Nanobody designs against ribosomal protein uL23

The starting design is a nanobody that sits against large ribosomal subunit protein uL23 from an Anaerolineae bacterium, using its framework and all three CDR loops. All structures and binding effects here come from computation, and none has been measured.

Target: MNIYDVILRPITTEKVYRLRPEGKYAFEVAPKANKHEVKAAVEKAFEVNVVAVNMINIPPKRRRVGRRWIVSQPQRRKAIVKLAAGQSIRALETA

Starting design: QVQLQESGGGLVQPGGSLRLSCAASGRFSSITYASWFRQAPGKEREFVAVAVRRFGRTFYADSVQGRFTVSRDDAKNTVYLQMNSLKPEDTAVYYCAIEVRDDDGEDPYYWGQGTQVTVSS

Structure prediction before any mutation:
Amino acid sequence: MNIYDVILRPITTEKVYRLRPEGKYAFEVAPKANKHEVKAAVEKAFEVNVVAVNMINIPPKRRRVGRRWIVSQPQRRKAIVKLAAGQSIRALETA
Amino acid sequence: QVQLQESGGGLVQPGGSLRLSCAASGRFSSITYASWFRQAPGKEREFVAVAVRRFGRTFYADSVQGRFTVSRDDAKNTVYLQMNSLKPEDTAVYYCAIEVRDDDGEDPYYWGQGTQVTVSS
């Protein structure tokens, strides 16, 4: 997969923000991205060292419309990355 | 030293648009990151958007995805935030934050003083 297409957006919810003291940042990533591609993309984009990646799959949701089912939310993939000690992504820090 | 001048805020109706500007002046070789943050009354400052020069990508918070666009004019050392389809929830003081590469190879990081955006009927 093209490294520039791996990261879709940073996740900036309150629960993700609480991970920042542990050196962890969360991203929504391409549904087919693997952890090795995520590591490479984050390191290249933000010039940091990633020491761990946890992948999280969000299964698609379906809902009923009349007598049929449709996909209301496609599969999504999230990644939580841990940076090397002392590193941060200042572009995403609020202070 | 680098100074940031933010502009473009104001009062706007729901569904309206504003364009914020953040002009960087001083001695530096390039802007490496340009980010926008916002802080609503009584809330923590939150991330809005970032433009990453080396990666050639912009990234947005979920709450503004599809409505806000970050752009850059490197000749003017200015970063813009185009805000469309504004909602009352977008009411906040907006801050730009810029990391530059200086002449000494350092990467200093600067904050603007903020500009008020108010979305109300």
């Amino acid at each position: 997969m093209n490294i520039y297409d791996v990261i879709l957006r940073p996740i900036t919810t309150e629960k993700v923000y609480r991970l920042r003291p542990e050196g962890k940042y969360a991203f929504e990533v391409a549904p087919k991205a693997n952890k090795h591609e995520v590591k490479a993309a984050v390191e290249k984009a933000f010039e940091v060292n990633v020491v761990a990646v946890n992948m999280i799959n969000i299964p698609p949701k379906r809902r009923r419309v009349g007598r049929r089912w449709i996909v209301s939310q496609p599969q999504r993939r999230k990644a939580i990355v841990k940076l090397a000690a002392g590193q941060s992504i200042r572009a995403l820090e609020t202070a | 030293q680098v100074q940031l001048q933010e502009s473009g805020g104001g009062l706007v109706q729901p569904g309206g648009s504003l364009r914020l500007s953040c002009a960087a002046s001083g001695r530096f070789s390039s802007i490496t990151y340009a980010s926008w943050f916002r802080q609503a009354p009584g809330k923590e400052r939150e991330f809005v958007a970032v433009a990453v020069r080396r990666f050639g990508r912009t990234f947005y918070a979920d709450s503004v995805q599809g409505r806000f666009t970050v752009s850059r004019d490197d000749a003017k050392n200015t970063v813009y935030l185009q805000m469309n389809s504004l909602k009352p929830e977008d009411t906040a003081v907006y801050y730009c934050a810029i990391e530059v590469r200086d002449d000494d190879g350092e990467d200093p990081y600067y904050w603007g003083q903020g500009t008020q955006v108010t979305v109300s009927s």

Numbering is sequential along each chain, not by an antibody scheme. CDR2 lies against target Tyr4, Ile7 and Lys44 to Glu47, while Tyr33 of CDR1 meets target Phe46 and Ala91. CDR3 gathers around target Arg90, and framework Phe37, Phe47 and Trp111 cover target Leu92 to Ala95. All substitutions are in the binder.

Design 1 changes tyrosine 33 to isoleucine, arginine 57 to glutamine and phenylalanine 59 to arginine. By the model's reckoning, it binds far more weakly than the start, which is kept. The substitutions remove aromatic rings from target Phe46 and a CDR2 salt bridge to target Asp5. No reliable pose emerges, so the new contacts are unknown.

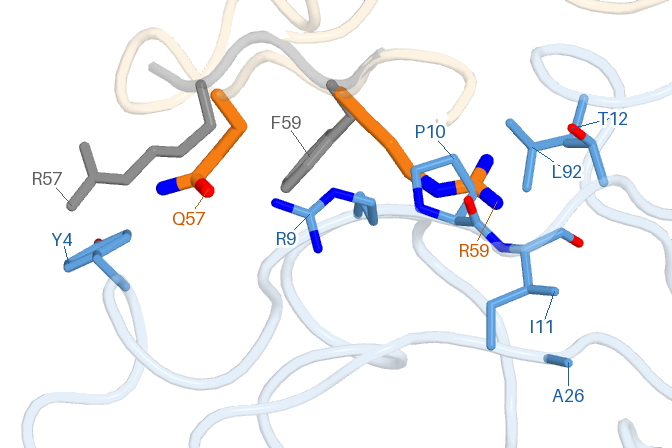
Arginine 57 to glutamine and phenylalanine 59 to arginine, overlaid on the earlier pose, with old side chains gray, new ones orange and target residues, including Tyr4, Arg9 and Pro10, blue. Dashes in these pictures mark polar contacts in a single prediction; a bond that most other predictions lack is treated as absent in the text.

Design 2 changes valine 52 to methionine and phenylalanine 55 to valine, both in CDR2. Its predicted association is about on par with the start, which stays. Met52 settles against target Phe46, which valine only grazes, but Val55 gives up target Tyr4, Lys44 and Ala45, and salt bridges to target Asp5 and Glu47 disappear. Gains and losses may cancel.

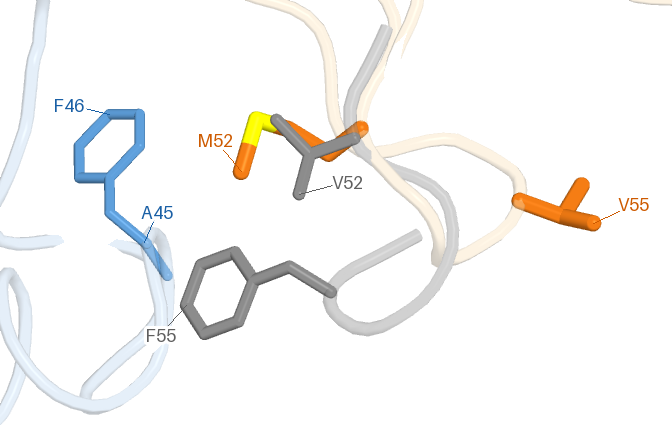
Valine 52 to methionine and phenylalanine 55 to valine near target Ala45 and Phe46, with the old binder overlaid on the new pose.

Design 3 changes tyrosine 33 to tryptophan. With this substitution, the target is expected to be held more tightly, and this becomes the best design so far. Tyrosine hydrogen-bonds to the backbone of target Phe46, whereas tryptophan lies against target Arg90 and Ala91. The broader ring plausibly covers this patch well enough to outweigh the lost bond.

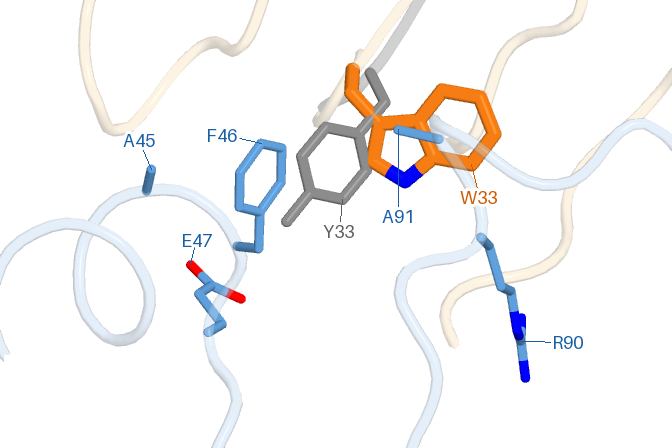
Tyrosine 33 to tryptophan, with target Phe46, Arg90 and Ala91.

Design 4 changes phenylalanine 55 to tyrosine and aspartate 103 to tyrosine. The computed outcome against the best design so far is a gain, and both carry forward. Tyr55 keeps a ring on target Tyr4 and Ala45, reaches target Ile7 and Ala41, and hydrogen-bonds to the backbone of target Ile3. Position 103 in CDR3 makes no lasting contact either way, so Tyr55 is the likelier contributor, though it is not tested alone.

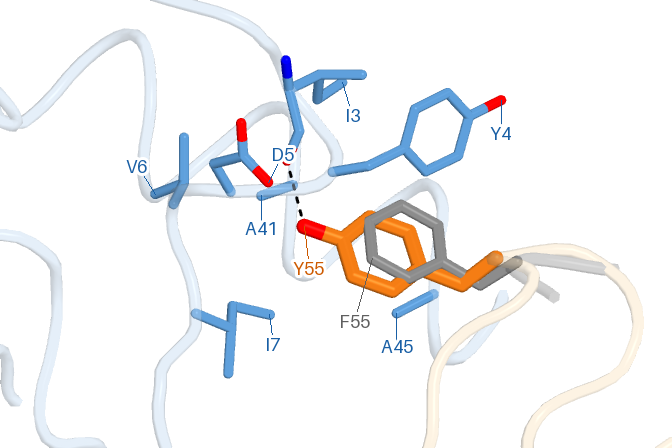
Phenylalanine 55 to tyrosine, with target Ile3, Tyr4, Ile7, Ala41 and Ala45.

Design 5 changes tryptophan 33 to glutamate, tyrosine 55 to isoleucine and aspartate 107 to glutamate. The model rates it a weaker binder than design 4, which stays. Glu33 retains target Ala91 but loses target Arg90, and Ile55 cannot bond to the backbone of target Ile3. Glu107 in CDR3 behaves like the aspartate, so the missing rings are the more probable cause.

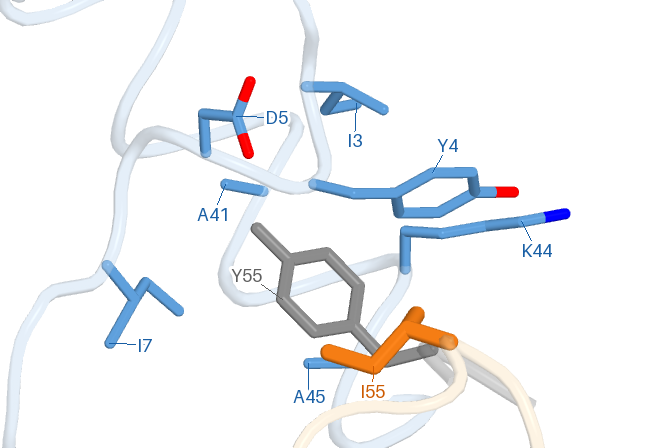
Tyrosine 55 to isoleucine, with target Ile3, Tyr4, Lys44 and Ala45.

Design 6 changes tyrosine 55 to alanine and arginine 101 to phenylalanine. Its modelled association is disfavored relative to design 4, and neither is kept. Alanine is too short to reach the surface around target Tyr4, and Phe101 in CDR3 forfeits a salt bridge to target Glu47 without finding another partner. Either loss could matter.

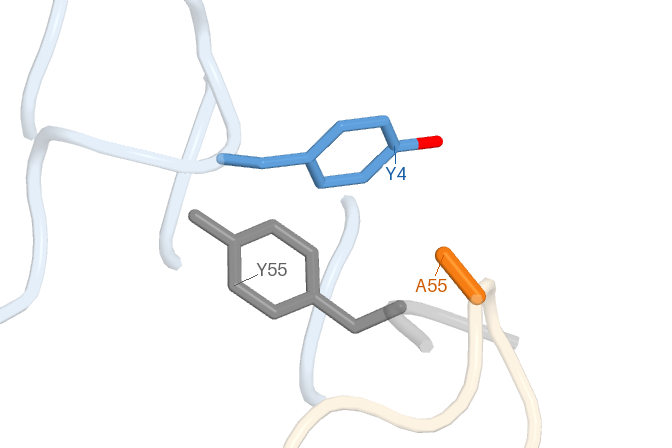
Tyrosine 55 to alanine near target Tyr4, with the old binder overlaid on the new pose.

Design 7 changes threonine 32 to lysine and arginine 54 to tyrosine. The target is predicted to be held more tightly than by design 4, and both are adopted. Lys32 in CDR1 forms a salt bridge with target Glu47, where threonine has no stable contact. Position 54 leaves that glutamate to rest on target Tyr4, Lys44 and Ala45, and binder Arg53 picks it up. Removing a positive charge beside target Lys44 may also help, although Tyr55 loses its bond to target Ile3.

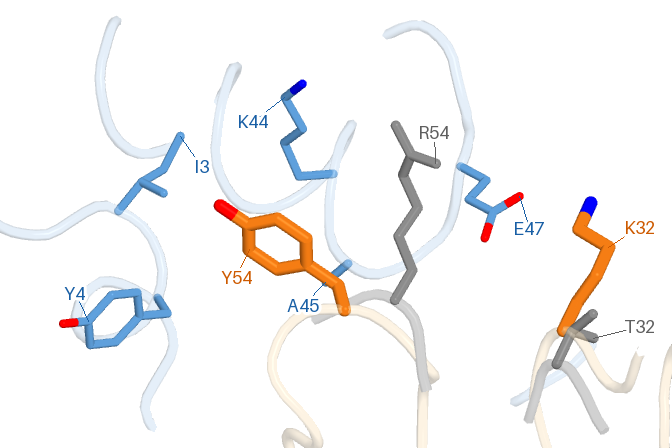
Threonine 32 to lysine and arginine 54 to tyrosine, with target Tyr4, Lys44, Ala45 and Glu47.

Design 8 changes tryptophan 33 to isoleucine and tyrosine 109 to leucine. Against design 7, the predicted outcome is a large loss, and both are dropped. Ile33 touches target Phe46 and Ala91 but leaves target Arg90, and the neighboring Lys32 salt bridge breaks. Leu109 in CDR3 still meets target Arg90. Flat aromatic faces may suit that arginine better than branched aliphatic chains do.

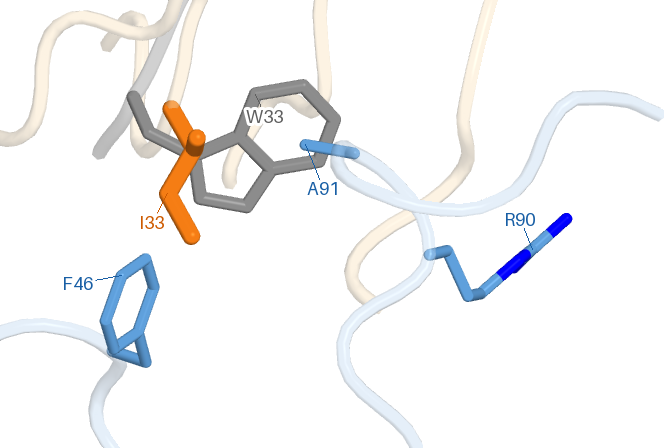
Tryptophan 33 to isoleucine, with target Phe46, Arg90 and Ala91.

Design 9 changes valine 52 to glutamate and aspartate 107 to serine. By the model's reckoning, it is a far weaker binder than design 7, which stands. Glu52 loses valine's contact with target Phe46, Ser107 loses a faint one with target Arg90, and binder Tyr54 slips off target Tyr4 and Lys44. A carboxylate beside a nonpolar patch is probably costly, because it must shed water.

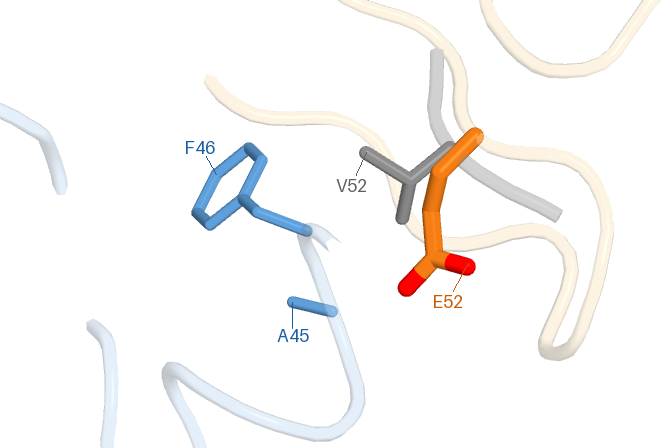
Valine 52 to glutamate, with target Ala45 and Phe46.

Design 10 changes tyrosine 54 to lysine, proline 108 to tyrosine and tyrosine 109 to phenylalanine. Its computed association is strongly disfavored relative to design 7, so none is kept. Lys54 trades target Tyr4, Lys44 and Ala45 for contact with target Glu47, which loses its salt bridge to binder Arg53. Phe109 stays on target Arg90. Position 108 has no persistent contact, but removing proline could loosen CDR3.

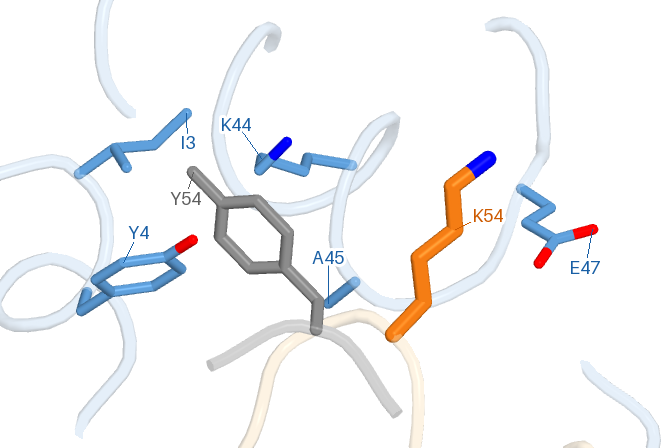
Tyrosine 54 to lysine, with target Tyr4, Lys44, Ala45 and Glu47.

Design 11 changes valine 52 to lysine and phenylalanine 59 to tyrosine. Should these be adopted, the target is expected to be held far more weakly, so design 7 stays. Tyr59 keeps the same partners, target Ile7, Pro10 and Phe46. Lys52 leaves target Phe46, bonds to the backbone of target Ala45 and pairs with target Glu47, while binder Arg53 and Tyr54 lose contacts. The new polar links seem not to repay what they displace.

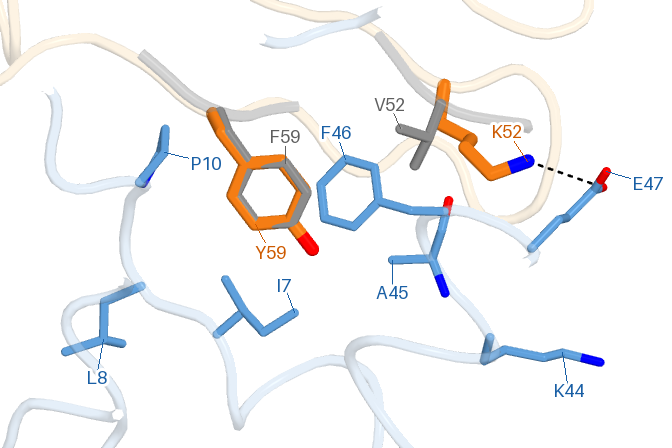
Valine 52 to lysine and phenylalanine 59 to tyrosine, with target Ile7, Pro10, Ala45, Phe46 and Glu47.

Design 12 changes valine 50 to isoleucine in CDR2. The modelled outcome against design 7 is a large loss, and it is set aside. Valine only brushes target Ala91, while isoleucine presses against target Phe46 and Ala91. No contact is lost, so the contacts do not explain the result. Crowding by the extra carbon is one possibility.

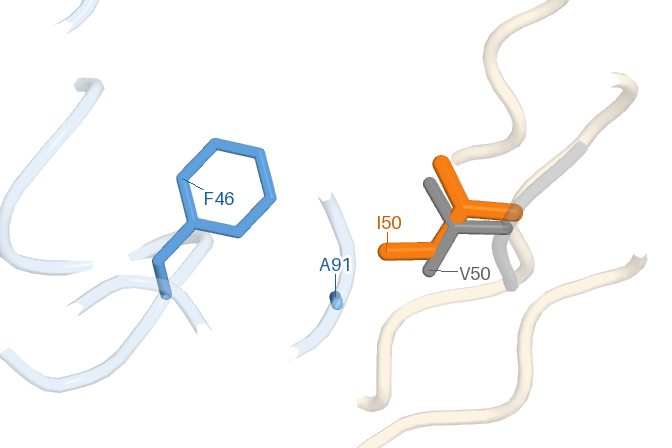
Valine 50 to isoleucine, with target Phe46 and Ala91.

Design 13 changes arginine 53 to phenylalanine, tyrosine 54 to histidine and arginine 57 to lysine. The model rates it a stronger binder than design 7, making it the best design so far. Phe53 gives up the salt bridge to target Glu47, but His54 hydrogen-bonds to the backbone of target Ala45 and Lys57 adds a salt bridge to target Asp5. Binder Tyr55 regains its bond to target Ile3 and takes over target Lys44 and Ala45, perhaps because its smaller neighbor leaves room.

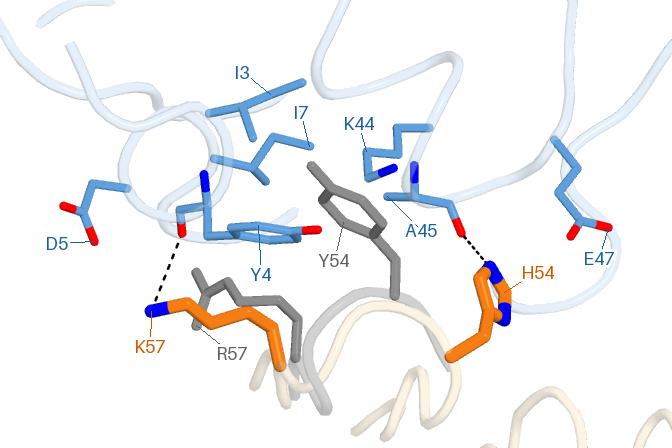
Tyrosine 54 to histidine and arginine 57 to lysine, with target Tyr4, Asp5, Lys44 and Ala45.

Design 14 changes tyrosine 55 to arginine. Its predicted association is strongly disfavored relative to design 13, which is retained. Arg55 touches and hydrogen-bonds to target Tyr4 but loses target Ile3, Lys44 and Ala45, and the binder's Lys57 salt bridge goes too. This single substitution suggests that the site prefers a neutral ring to a flexible cation near target Lys44.

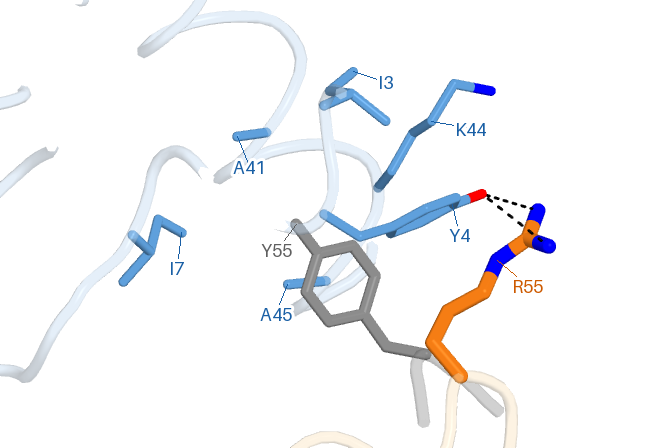
Tyrosine 55 to arginine, with target Ile3, Tyr4, Lys44 and Ala45.

Design 15 changes histidine 54 to arginine and tyrosine 109 to phenylalanine. With these, the target is predicted to be held more weakly, so design 13 stays. Arg54 exchanges the backbone bond at target Ala45 for a salt bridge to target Glu47, and Phe109 only skims target Arg90. The added charge pair apparently does not cover those losses.

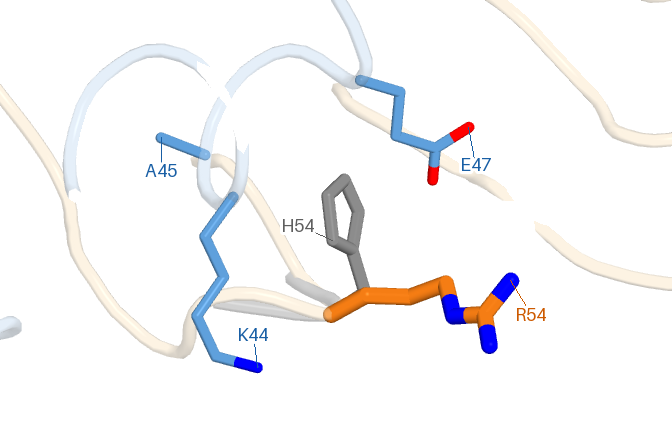
Histidine 54 to arginine, with target Lys44, Ala45 and Glu47.

Design 16 changes tyrosine 55 to isoleucine and arginine 101 to glycine. The computed outcome against design 13 is a loss, and neither carries forward. Ile55 still rests on target Tyr4 and Ala45 but lacks the bond to target Ile3, while Gly101 cannot pair with target Glu47. Their separate costs are unresolved.

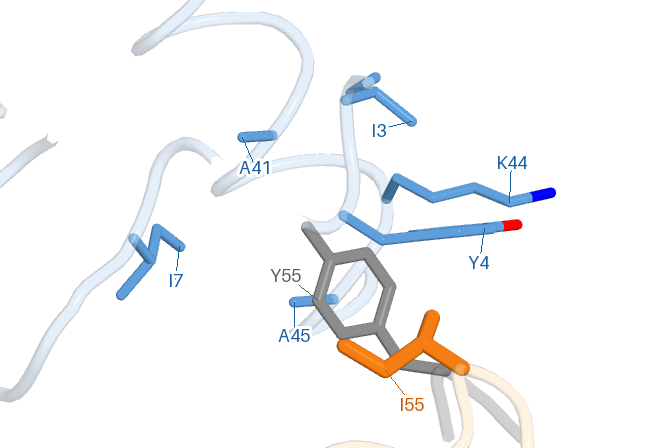
Tyrosine 55 to isoleucine, with target Ile3, Tyr4 and Ala45.

Design 17 changes aspartate 107 to tyrosine. By the model's reckoning, it binds about as well as design 13, which is kept. Tyrosine removes a negative charge near target Glu47, but the backbone hydrogen bond to target Arg90 and the binder's Arg101 salt bridge both disappear. Relief from repulsion may balance these losses.

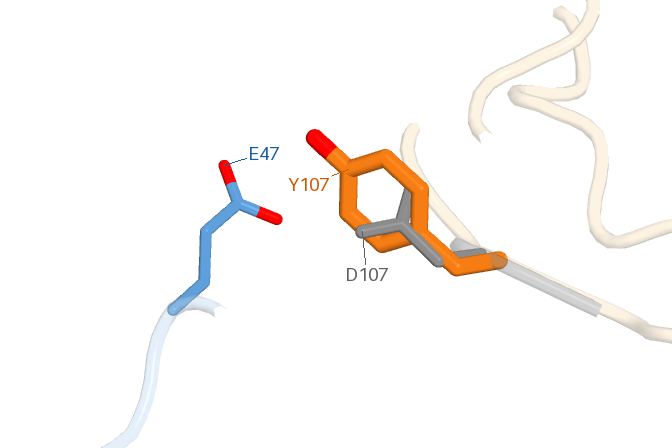
Aspartate 107 to tyrosine, with target Glu47.

Design 13 is the best overall and is predicted to bind far better than the start. It differs by Lys32, Trp33, Phe53, His54, Tyr55, Lys57 and Tyr103.

Final design: QVQLQESGGGLVQPGGSLRLSCAASGRFSSIKWASWFRQAPGKEREFVAVAVFHYGKTFYADSVQGRFTVSRDDAKNTVYLQMNSLKPEDTAVYYCAIEVRDYDGEDPYYWGQGTQVTVSS

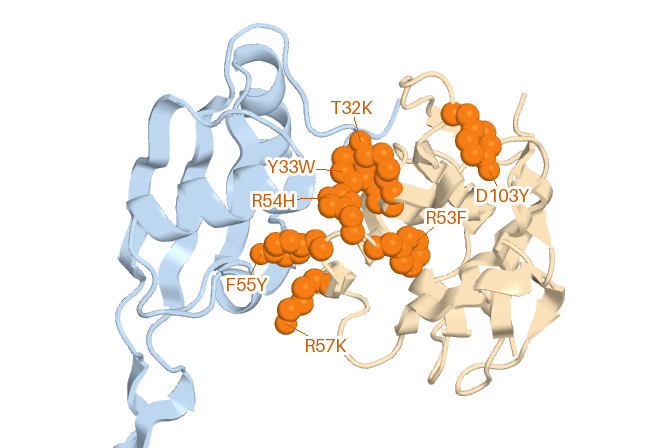
The final complex, with the target pale blue, the binder pale orange and side chains that differ from the start as orange spheres.

The predictions favor tryptophan at binder position 33, over target Ala91, and tyrosine at 55, where it can lie against target Tyr4, Lys44 and Ala45 and bond to the backbone of target Ile3. Binder Phe37, Phe47, Phe59 and Trp111 supply further aromatic contact, while Glu99 and Tyr109 meet target Arg90. On evidence from combined substitutions only, they also favor positive side chains at 32 and 101 for target Glu47, lysine at 57 for target Asp5, and histidine or tyrosine at 54.

They argue for keeping valine at binder position 50 and a nonpolar residue at 52. The choices to avoid are isoleucine at 50, arginine at 55 and, less certainly, either charge at 52 or a nonaromatic replacement for Trp33 or Tyr55. An added contact or salt bridge does not by itself improve predicted binding, especially when neighboring residues lose theirs.